Mutating a minibinder against a primase C-terminal domain

Our target is the primase alpha helix C-terminal domain-containing protein from Lactobacillaceae.

The target sequence: MVTGTTQGNRNAWFAKMIGRLFATGAEPETVYELACSINERFIDQPLETKEVTTIYNSILKREMKRFERNSIRNSRIAG

The starting binder: DELEELYNAGKRLVERLERTPEDTPEVRFLKGLGRAILVLIKIIMETEDEEDEEASERRLRSFVRYLRAKMRRVEEKFEALQ

Backbone model:
């Protein structure tokens, strides 16, 4: 039970970190490279690459949805 | 100490990048990468309290070296555009 909570905290940490990287305006490929690098180099117990990718894709999808909403709102042409 | 110096040097470089009026793809890329490296340094600073183990300190030094090299590359490319 405690171990599962610890892994959940790590996943949440990664999601927050990736979100902060996207907020810089860095390209998605750069965000992914940096996320993988910190996982491999900084994290004591690295996540599997597949899990990093899953978290990254989840945040990327969210960022793309935000950009679509902002684009529609800004265009006003449709509205 | 070393991490703080990297952050301050990187911050000065990113400030110069941000003042650049050009909006080319290369300038935008360097701005984004520079900002992202600063964010990573901040994140490391936020977690430094857990550096009780020697293995953790070795990992930290390795990652700082990696980030320093990336920041140096940003600086070199930016200066080539000047």
């Amino acid at each position: 039970m405690v171990t599962g909570t610890t892994q959940g905290n790590r996943n949440a940490w990664f999601a927050k970190m990736i979100g902060r990287l996207f907020a810089t305006g860095a390209e998605p490929e750069t965000v992914y490279e940096l996320a993988c690098s910190i996982n491999e180099r900084f994290i004591d117990q690295p996540l599997e690459t597949k899990e990093v990718t899953t978290i990254y894709n989840s945040i990327l999808k969210r960022e793309m949805k935000r950009f679509e909403r902002n684009s529609i709102r800004n265009s006003r042409i449709a509205g | 100490d070393e991490l703080e110096e990297l952050y301050n040097a990187g911050k000065r470089l990113v400030e110069r990048l941000e003042r650049t009026p050009e909006d080319t793809p290369e300038v935008r890329f360097l701005k984004g990468l520079g900002r992202a490296i600063l964010v990573l340094i901040k994140i490391i600073m936020e977690t430094e309290d857990e550096e009780d183990e020697e293995a953790s300190e070795r990992r930290l030094r390795s990652f700082v070296r990696y980030l320093r090299a990336k920041m140096r590359r940003v600086e070199e490319k930016f200066e080539a555009l000047q």

Every structure and binding effect we discuss is predicted by computer, and none is measured in the laboratory.

We begin with R59N, on the binder's third helix. The arginine rests against the target's R41 and D44 and makes a salt bridge with D44. The predicted binding verdict is steady, so we keep the starting design. The asparagine hydrogen bonds to D44 and touches the target's F42, which may make up for the lost charge pair.

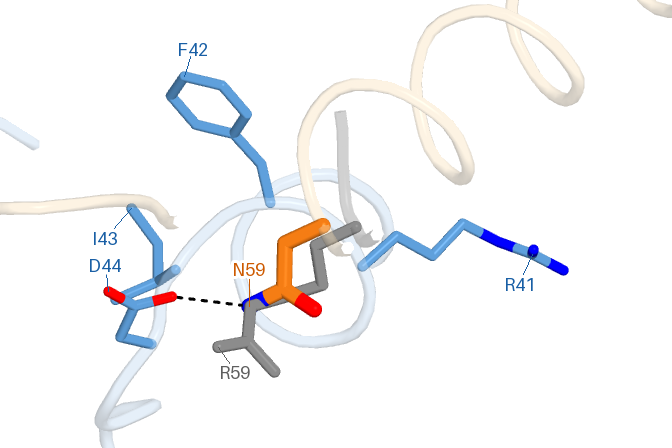
Here is R59N beside target residues R41, F42 and D44, with the old side chain in gray, the new one in orange and the target in blue. Only one of the repeated predictions is pictured each time, with dashes for its possible hydrogen bonds; only those that persist from model to model count as bonds in the text.

Round two is F29Y, on the second helix, where the phenylalanine lies against the target's E27. Computed scoring places it level with the best design so far, and we leave it aside. Tyrosine keeps that contact, and the binder's L33 now reaches the target's T30. The added hydroxyl appears to find no partner.

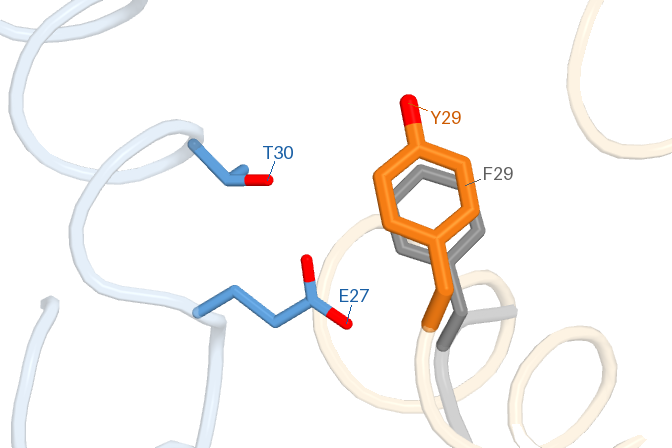
F29Y is shown with the target's E27 and T30.

Staying on that helix, we try G32P. This glycine only grazes the target's T24, G25 and A26. The mutation is predicted to disfavor binding, and it is dropped. Proline does meet the target's G25, and the binder's T47 picks up the target's F42. But proline lacks the backbone hydrogen that a helix uses for bonding, so the likely cost is strain within the binder.

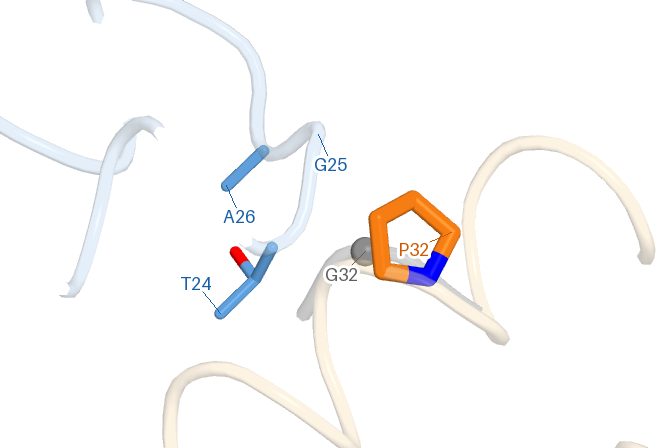
G32P is shown with the target's T24, G25 and A26.

Round four takes us to the loop between the second and third helices, with E53I. The glutamate has no lasting contact with the target. The computed outcome is positive for binding, and this becomes the best design so far. Isoleucine settles against the target's R10 and W13. Nearby, the binder's D52 meets the target's N9, and the binder's E54 forms a backbone hydrogen bond with the target's D44, although their negative charges sit close together. A greasy side chain against the tryptophan plausibly helps anchor the whole loop.

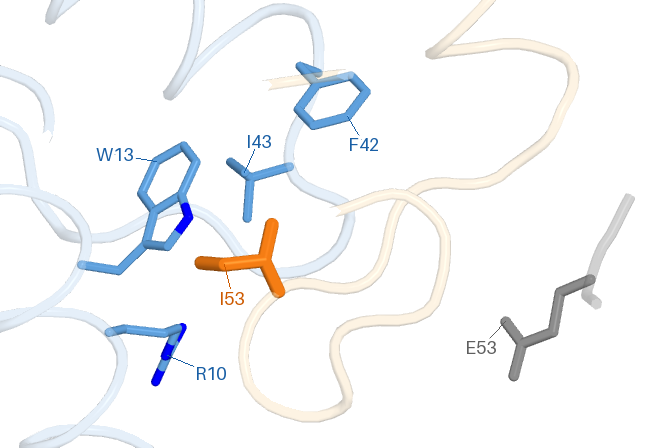
E53I is shown with the target's R10, W13, F42 and I43, the old binder laid onto the new pose.

Back on the second helix, we have I43Q. The binder's isoleucine nestles among the target's W13, M17 and R20. The verdict on predicted binding is no real change, so isoleucine stays. Glutamine still touches W13 and M17, and it hydrogen bonds to R20 and to the backbone of W13. Those bonds may just repay the cost of taking a polar group out of water.

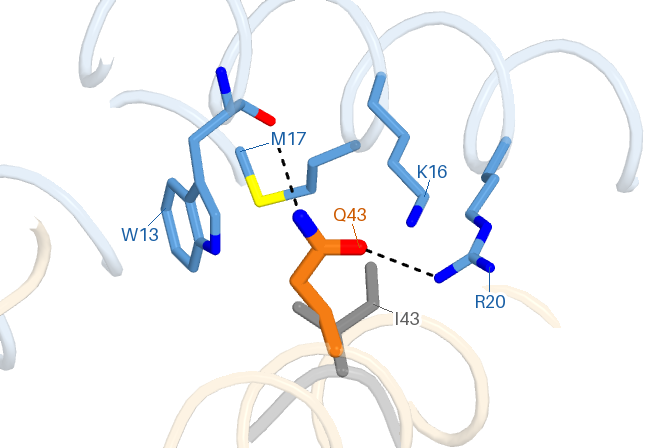
I43Q is shown with the target's W13, M17 and R20.

Round six pairs I44V with R59N. The binder's I44 touches the target's F42, while its R59 now lies along F42 and D44, with a salt bridge to D44 and a hydrogen bond to the target's E40 backbone. The prediction puts this pair above the best design so far, and we carry both forward alongside E53I.

Valine keeps the F42 contact. Asparagine touches F42 too, and hydrogen bonds to its backbone and to D44. The binder's E50 gains the target's W13, while its I53 lets go of the target's R10 and its Y66 loses a hydrogen bond to the target's S37. Smaller side chains may fit more comfortably around F42. R59N was neutral alone, but that was before the loop changed, so we cannot credit either mutation separately.

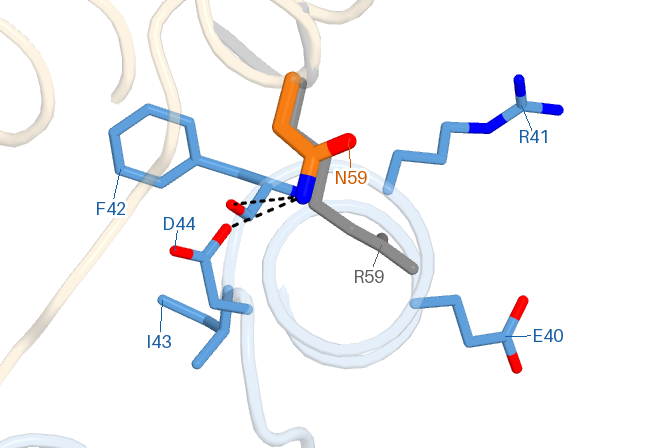
R59N is shown with the target's E40, R41, F42 and D44.

Next come A36T and I53L. The alanine, on the second helix, touches the target's T24, and the loop isoleucine touches the target's W13 and I43. Together the mutations are predicted to disfavor binding strongly, and neither is kept. Threonine hydrogen bonds to T24 and reaches the target's L21 and A26, while leucine keeps the old partners and adds the target's R10. However, the binder's R35 no longer rests on T24, and the loop loses a hydrogen bond to the target's N9. Crowding at position 36 is one possibility, but either mutation could be responsible.

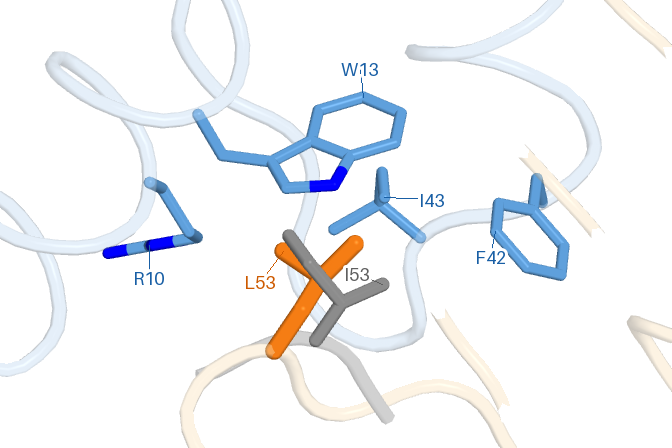
I53L is shown with the target's R10, W13, F42 and I43.

Round eight combines R35G and E50I. The arginine, on the second helix, leans on the target's T24 and hydrogen bonds to its backbone, and the loop glutamate touches the target's W13. The computed result is negative for binding, so we move on without them. Glycine hardly reaches T24, and isoleucine contacts the target's F42 instead of W13. The binder's F29 also leaves the target's E27. Losing the arginine's grip could explain this, especially as glycine tends to weaken helices, though we cannot separate it from the loop mutation.

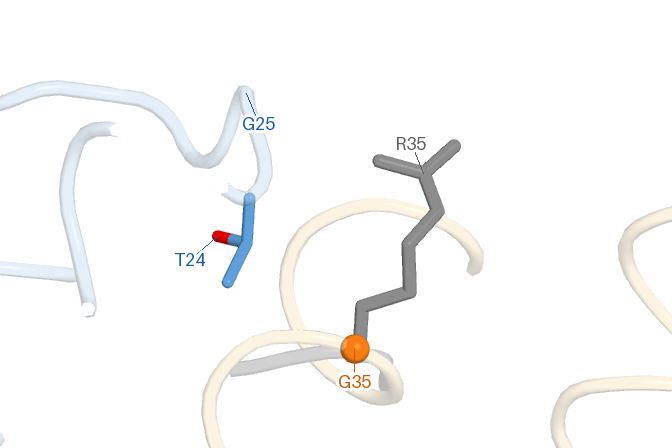
R35G is shown with the target's T24 and G25.

Now we make two loop mutations, I53V and A55F. The isoleucine sits against the target's W13 and I43, and the alanine against the target's F42. The predicted verdict is that binding worsens, and both are discarded. The new side chains keep the same partners, but the binder's T47 and E50 come off W13, and its D52 trades a hydrogen bond to the target's N9 for contact with W13. Changing side-chain sizes here may reseat the loop less favorably.

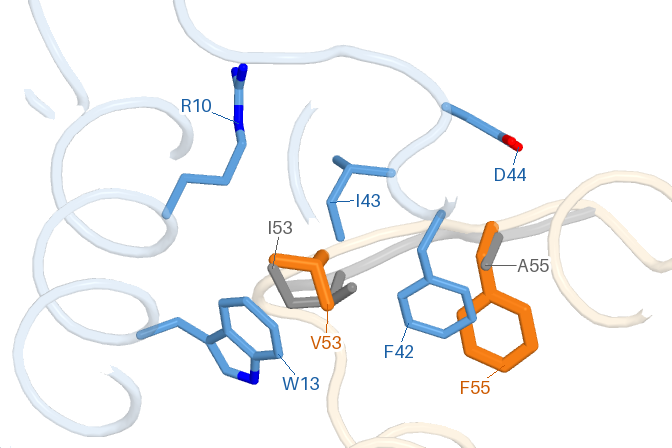
I53V and A55F are shown with the target's W13, F42 and I43.

Round ten is D52E with K70R. The loop aspartate touches and hydrogen bonds to the target's N9. The lysine, on the third helix, makes a salt bridge with the target's E33 and lies against the target's L34. Computed scoring places the pair far below the best design so far, and it goes no further. Glutamate still bonds to N9, but arginine only brushes E33, and the binder's N59 loses its bond to the target's F42 backbone. Both charges are preserved, so the reach and shape of at least one of these side chains seem to matter.

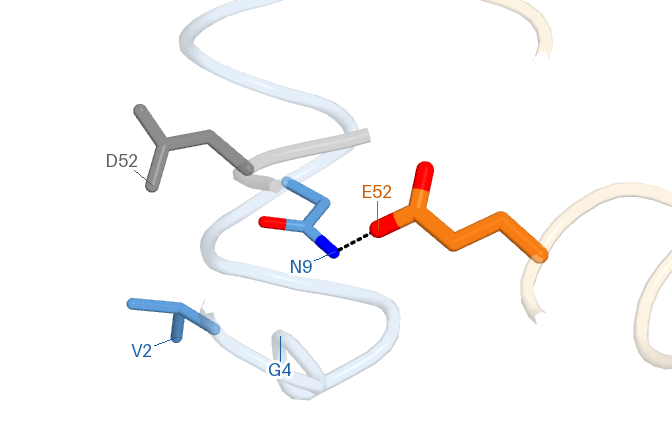
D52E is shown with the target's V2, G4 and N9, the old binder laid onto the new pose.

We return to the binder's I43, lying among the target's W13, M17 and R20, and make I43V. Its predicted influence on binding is neutral, and we again retain isoleucine. The shorter valine holds W13 and M17 but gives up R20. Taken with the glutamine result, this suggests a forgiving position, provided those two contacts remain.

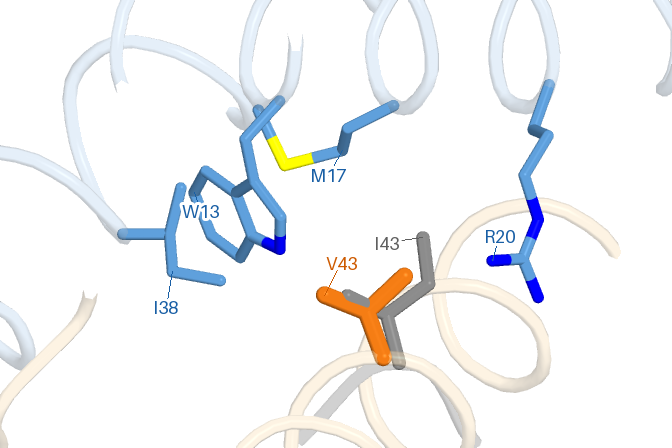
I43V is shown with the target's W13, M17 and R20.

Round twelve is Y66G, on the third helix, where the tyrosine lies across the target's S37 and R41. Against the best design so far, the computed outcome is strongly negative, so tyrosine stays. Glycine makes no consistent contact, and farther away the binder loses some of its hold on the target's W13 and N9. We have probably both uncovered a useful surface and made the helix more flexible.

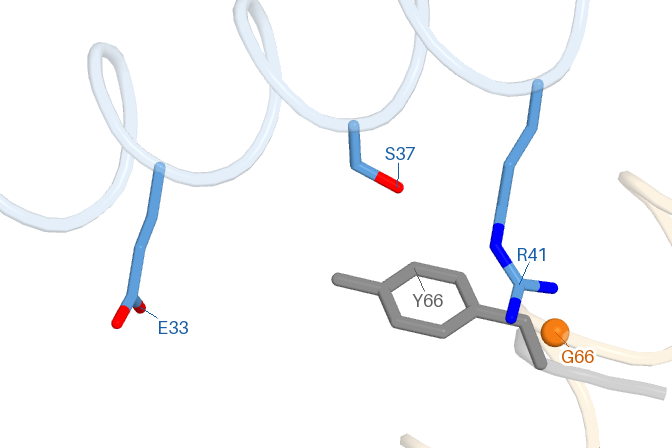
Y66G is shown with the target's E33, S37 and R41.

Next we combine R35V and F63Y. The arginine touches the target's T24 and bonds to its backbone. The phenylalanine, on the third helix, sits among the target's S37, I38, R41 and F42. The verdict is much poorer predicted binding, and we keep neither. Valine touches T24 without the hydrogen bond. Tyrosine bonds to the I38 backbone but leaves S37, and the binder's L40 slips off the target's L21. The hydroxyl may disturb a snug fit, although the missing arginine could matter as well.

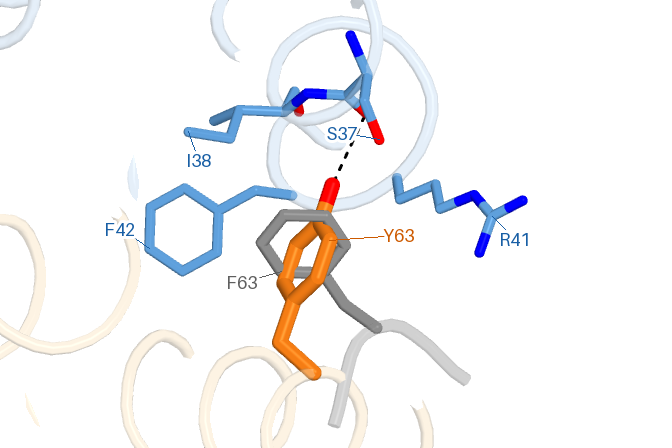
F63Y is shown with the target's S37, I38, R41 and F42.

Round fourteen changes that phenylalanine alone, with F63D, at the same site formed by the target's S37, I38, R41 and F42. The prediction ranks it far beneath the best design so far, and it is set aside. Aspartate touches R41 and F42 and hydrogen bonds to the F42 backbone, but reaches neither S37 nor I38, and it forms no salt bridge with R41. A small charged group is probably a poor substitute for a ring in this largely nonpolar site.

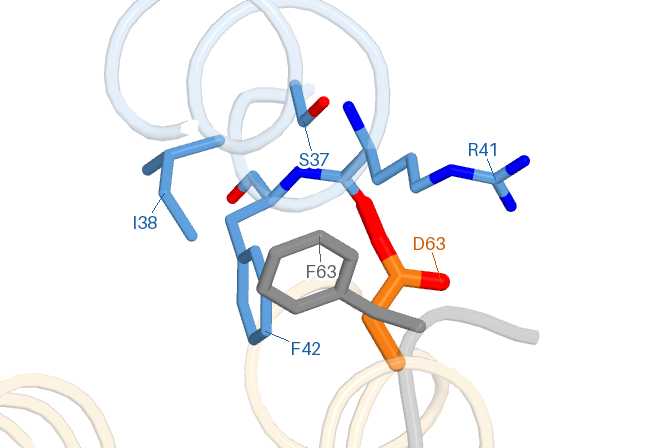
F63D is shown with the target's S37, I38, R41 and F42.

Now consider L40H with D52M. The leucine, on the second helix, contacts the target's L21, L34 and I38, and the loop aspartate hydrogen bonds to the target's N9. These mutations are expected to work heavily against binding, and both are dropped. The variant cannot be placed reliably on the target, so we have no new contacts to interpret. Histidine brings polarity to a greasy patch, and methionine cannot bond as aspartate does. Either might contribute.

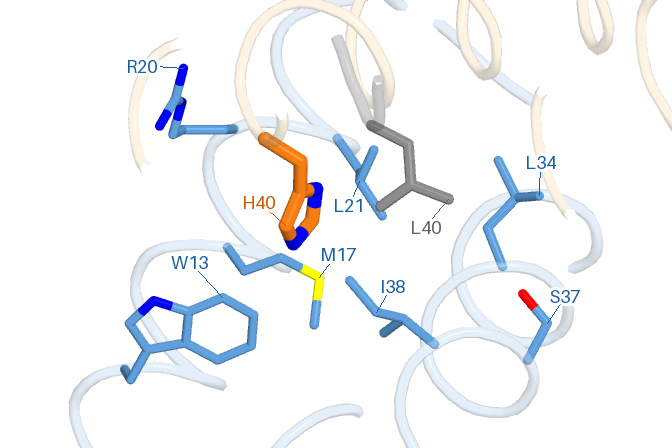
L40H is shown with the target's L21, L34 and I38, the variant laid onto the earlier design's pose.

Round sixteen brings G32V and Y66Q. The glycine skims the target's T24 and A26, and the tyrosine covers the target's S37 and R41. The computed effect on binding is sharply negative, so the design stays as it is. Valine gains contact with the target's G25 and A26, but glutamine scarcely meets R41, and the binder's F29 leaves the target's E27. This fits the earlier sign that the ring at position 66 is useful, though added bulk at position 32 may also interfere.

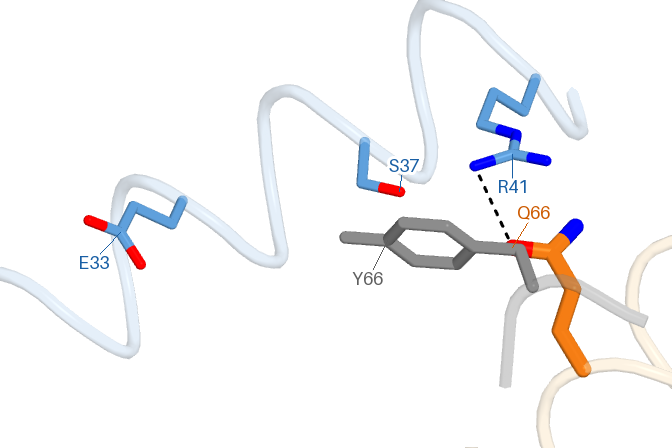
Y66Q is shown with the target's E33, S37 and R41.

With F63L, we revisit the phenylalanine seated among the target's S37, I38, R41 and F42. Predicted binding worsens greatly, and phenylalanine is retained. Leucine keeps all of those partners except S37, but the binder shifts on the target. Its R35 leaves the target's T24, and its F29 moves from the target's E27 to L34. Being hydrophobic is apparently not enough here, and the ring's size and flat shape may help set the whole pose.

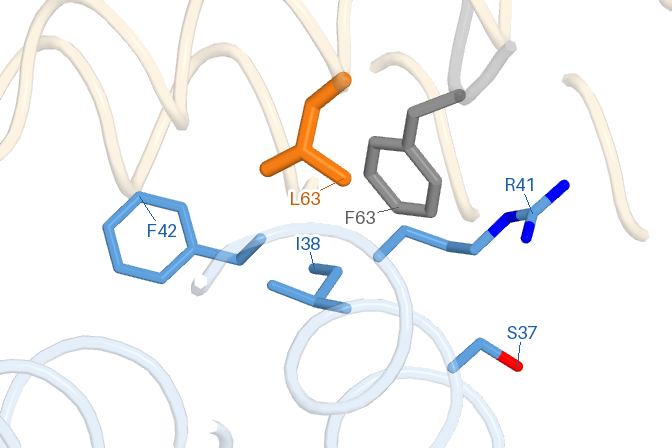
F63L is shown with the target's S37, I38, R41 and F42.

The best design overall is therefore the one from round six, carrying I44V, E53I and R59N. It is predicted to bind better than the start, and its interface is modelled with confidence.

Its sequence: DELEELYNAGKRLVERLERTPEDTPEVRFLKGLGRAILVLIKIVMETEDEEDIEASERNLRSFVRYLRAKMRRVEEKFEALQ

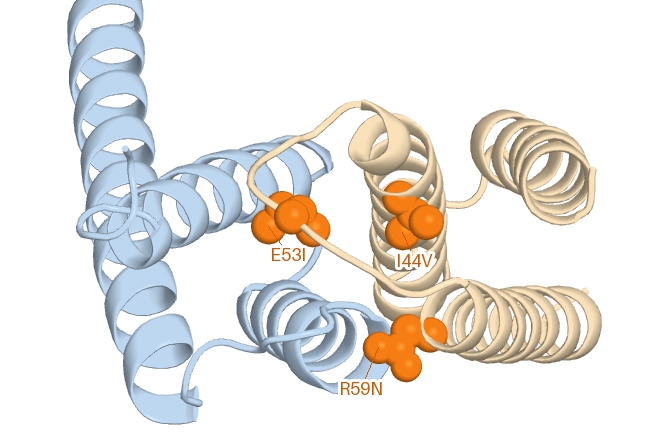
This is the whole final complex, with the target in pale blue, the binder in pale orange and the side chains that differ from the start as orange spheres.

So what does this target want? The predictions favor a nonpolar center, with the binder's V39 and L40 against the target's L21, and a hydrophobic residue at binder position 53 against the target's W13, with isoleucine the best supported. Most clearly, they favor phenylalanine at position 63 and tyrosine at position 66, covering the target's S37 and R41, with F63 also reaching I38 and F42. Valine at 44 and asparagine at 59 are favored as a pair around the target's F42. Binder position 43 accepts isoleucine, valine or glutamine, and position 29 either phenylalanine or tyrosine.

Around that center, the predictions favor keeping the binder's R35, D52 and K70 for their polar links to the target's T24, N9 and E33, although that evidence comes from paired mutations. They argue against removing the rings at 63 and 66, against proline at 32 and, more tentatively, against polarity at 40 or extra bulk at 32 and 36. Even a conservative swap can carry a large predicted cost when it changes the shape that the target meets.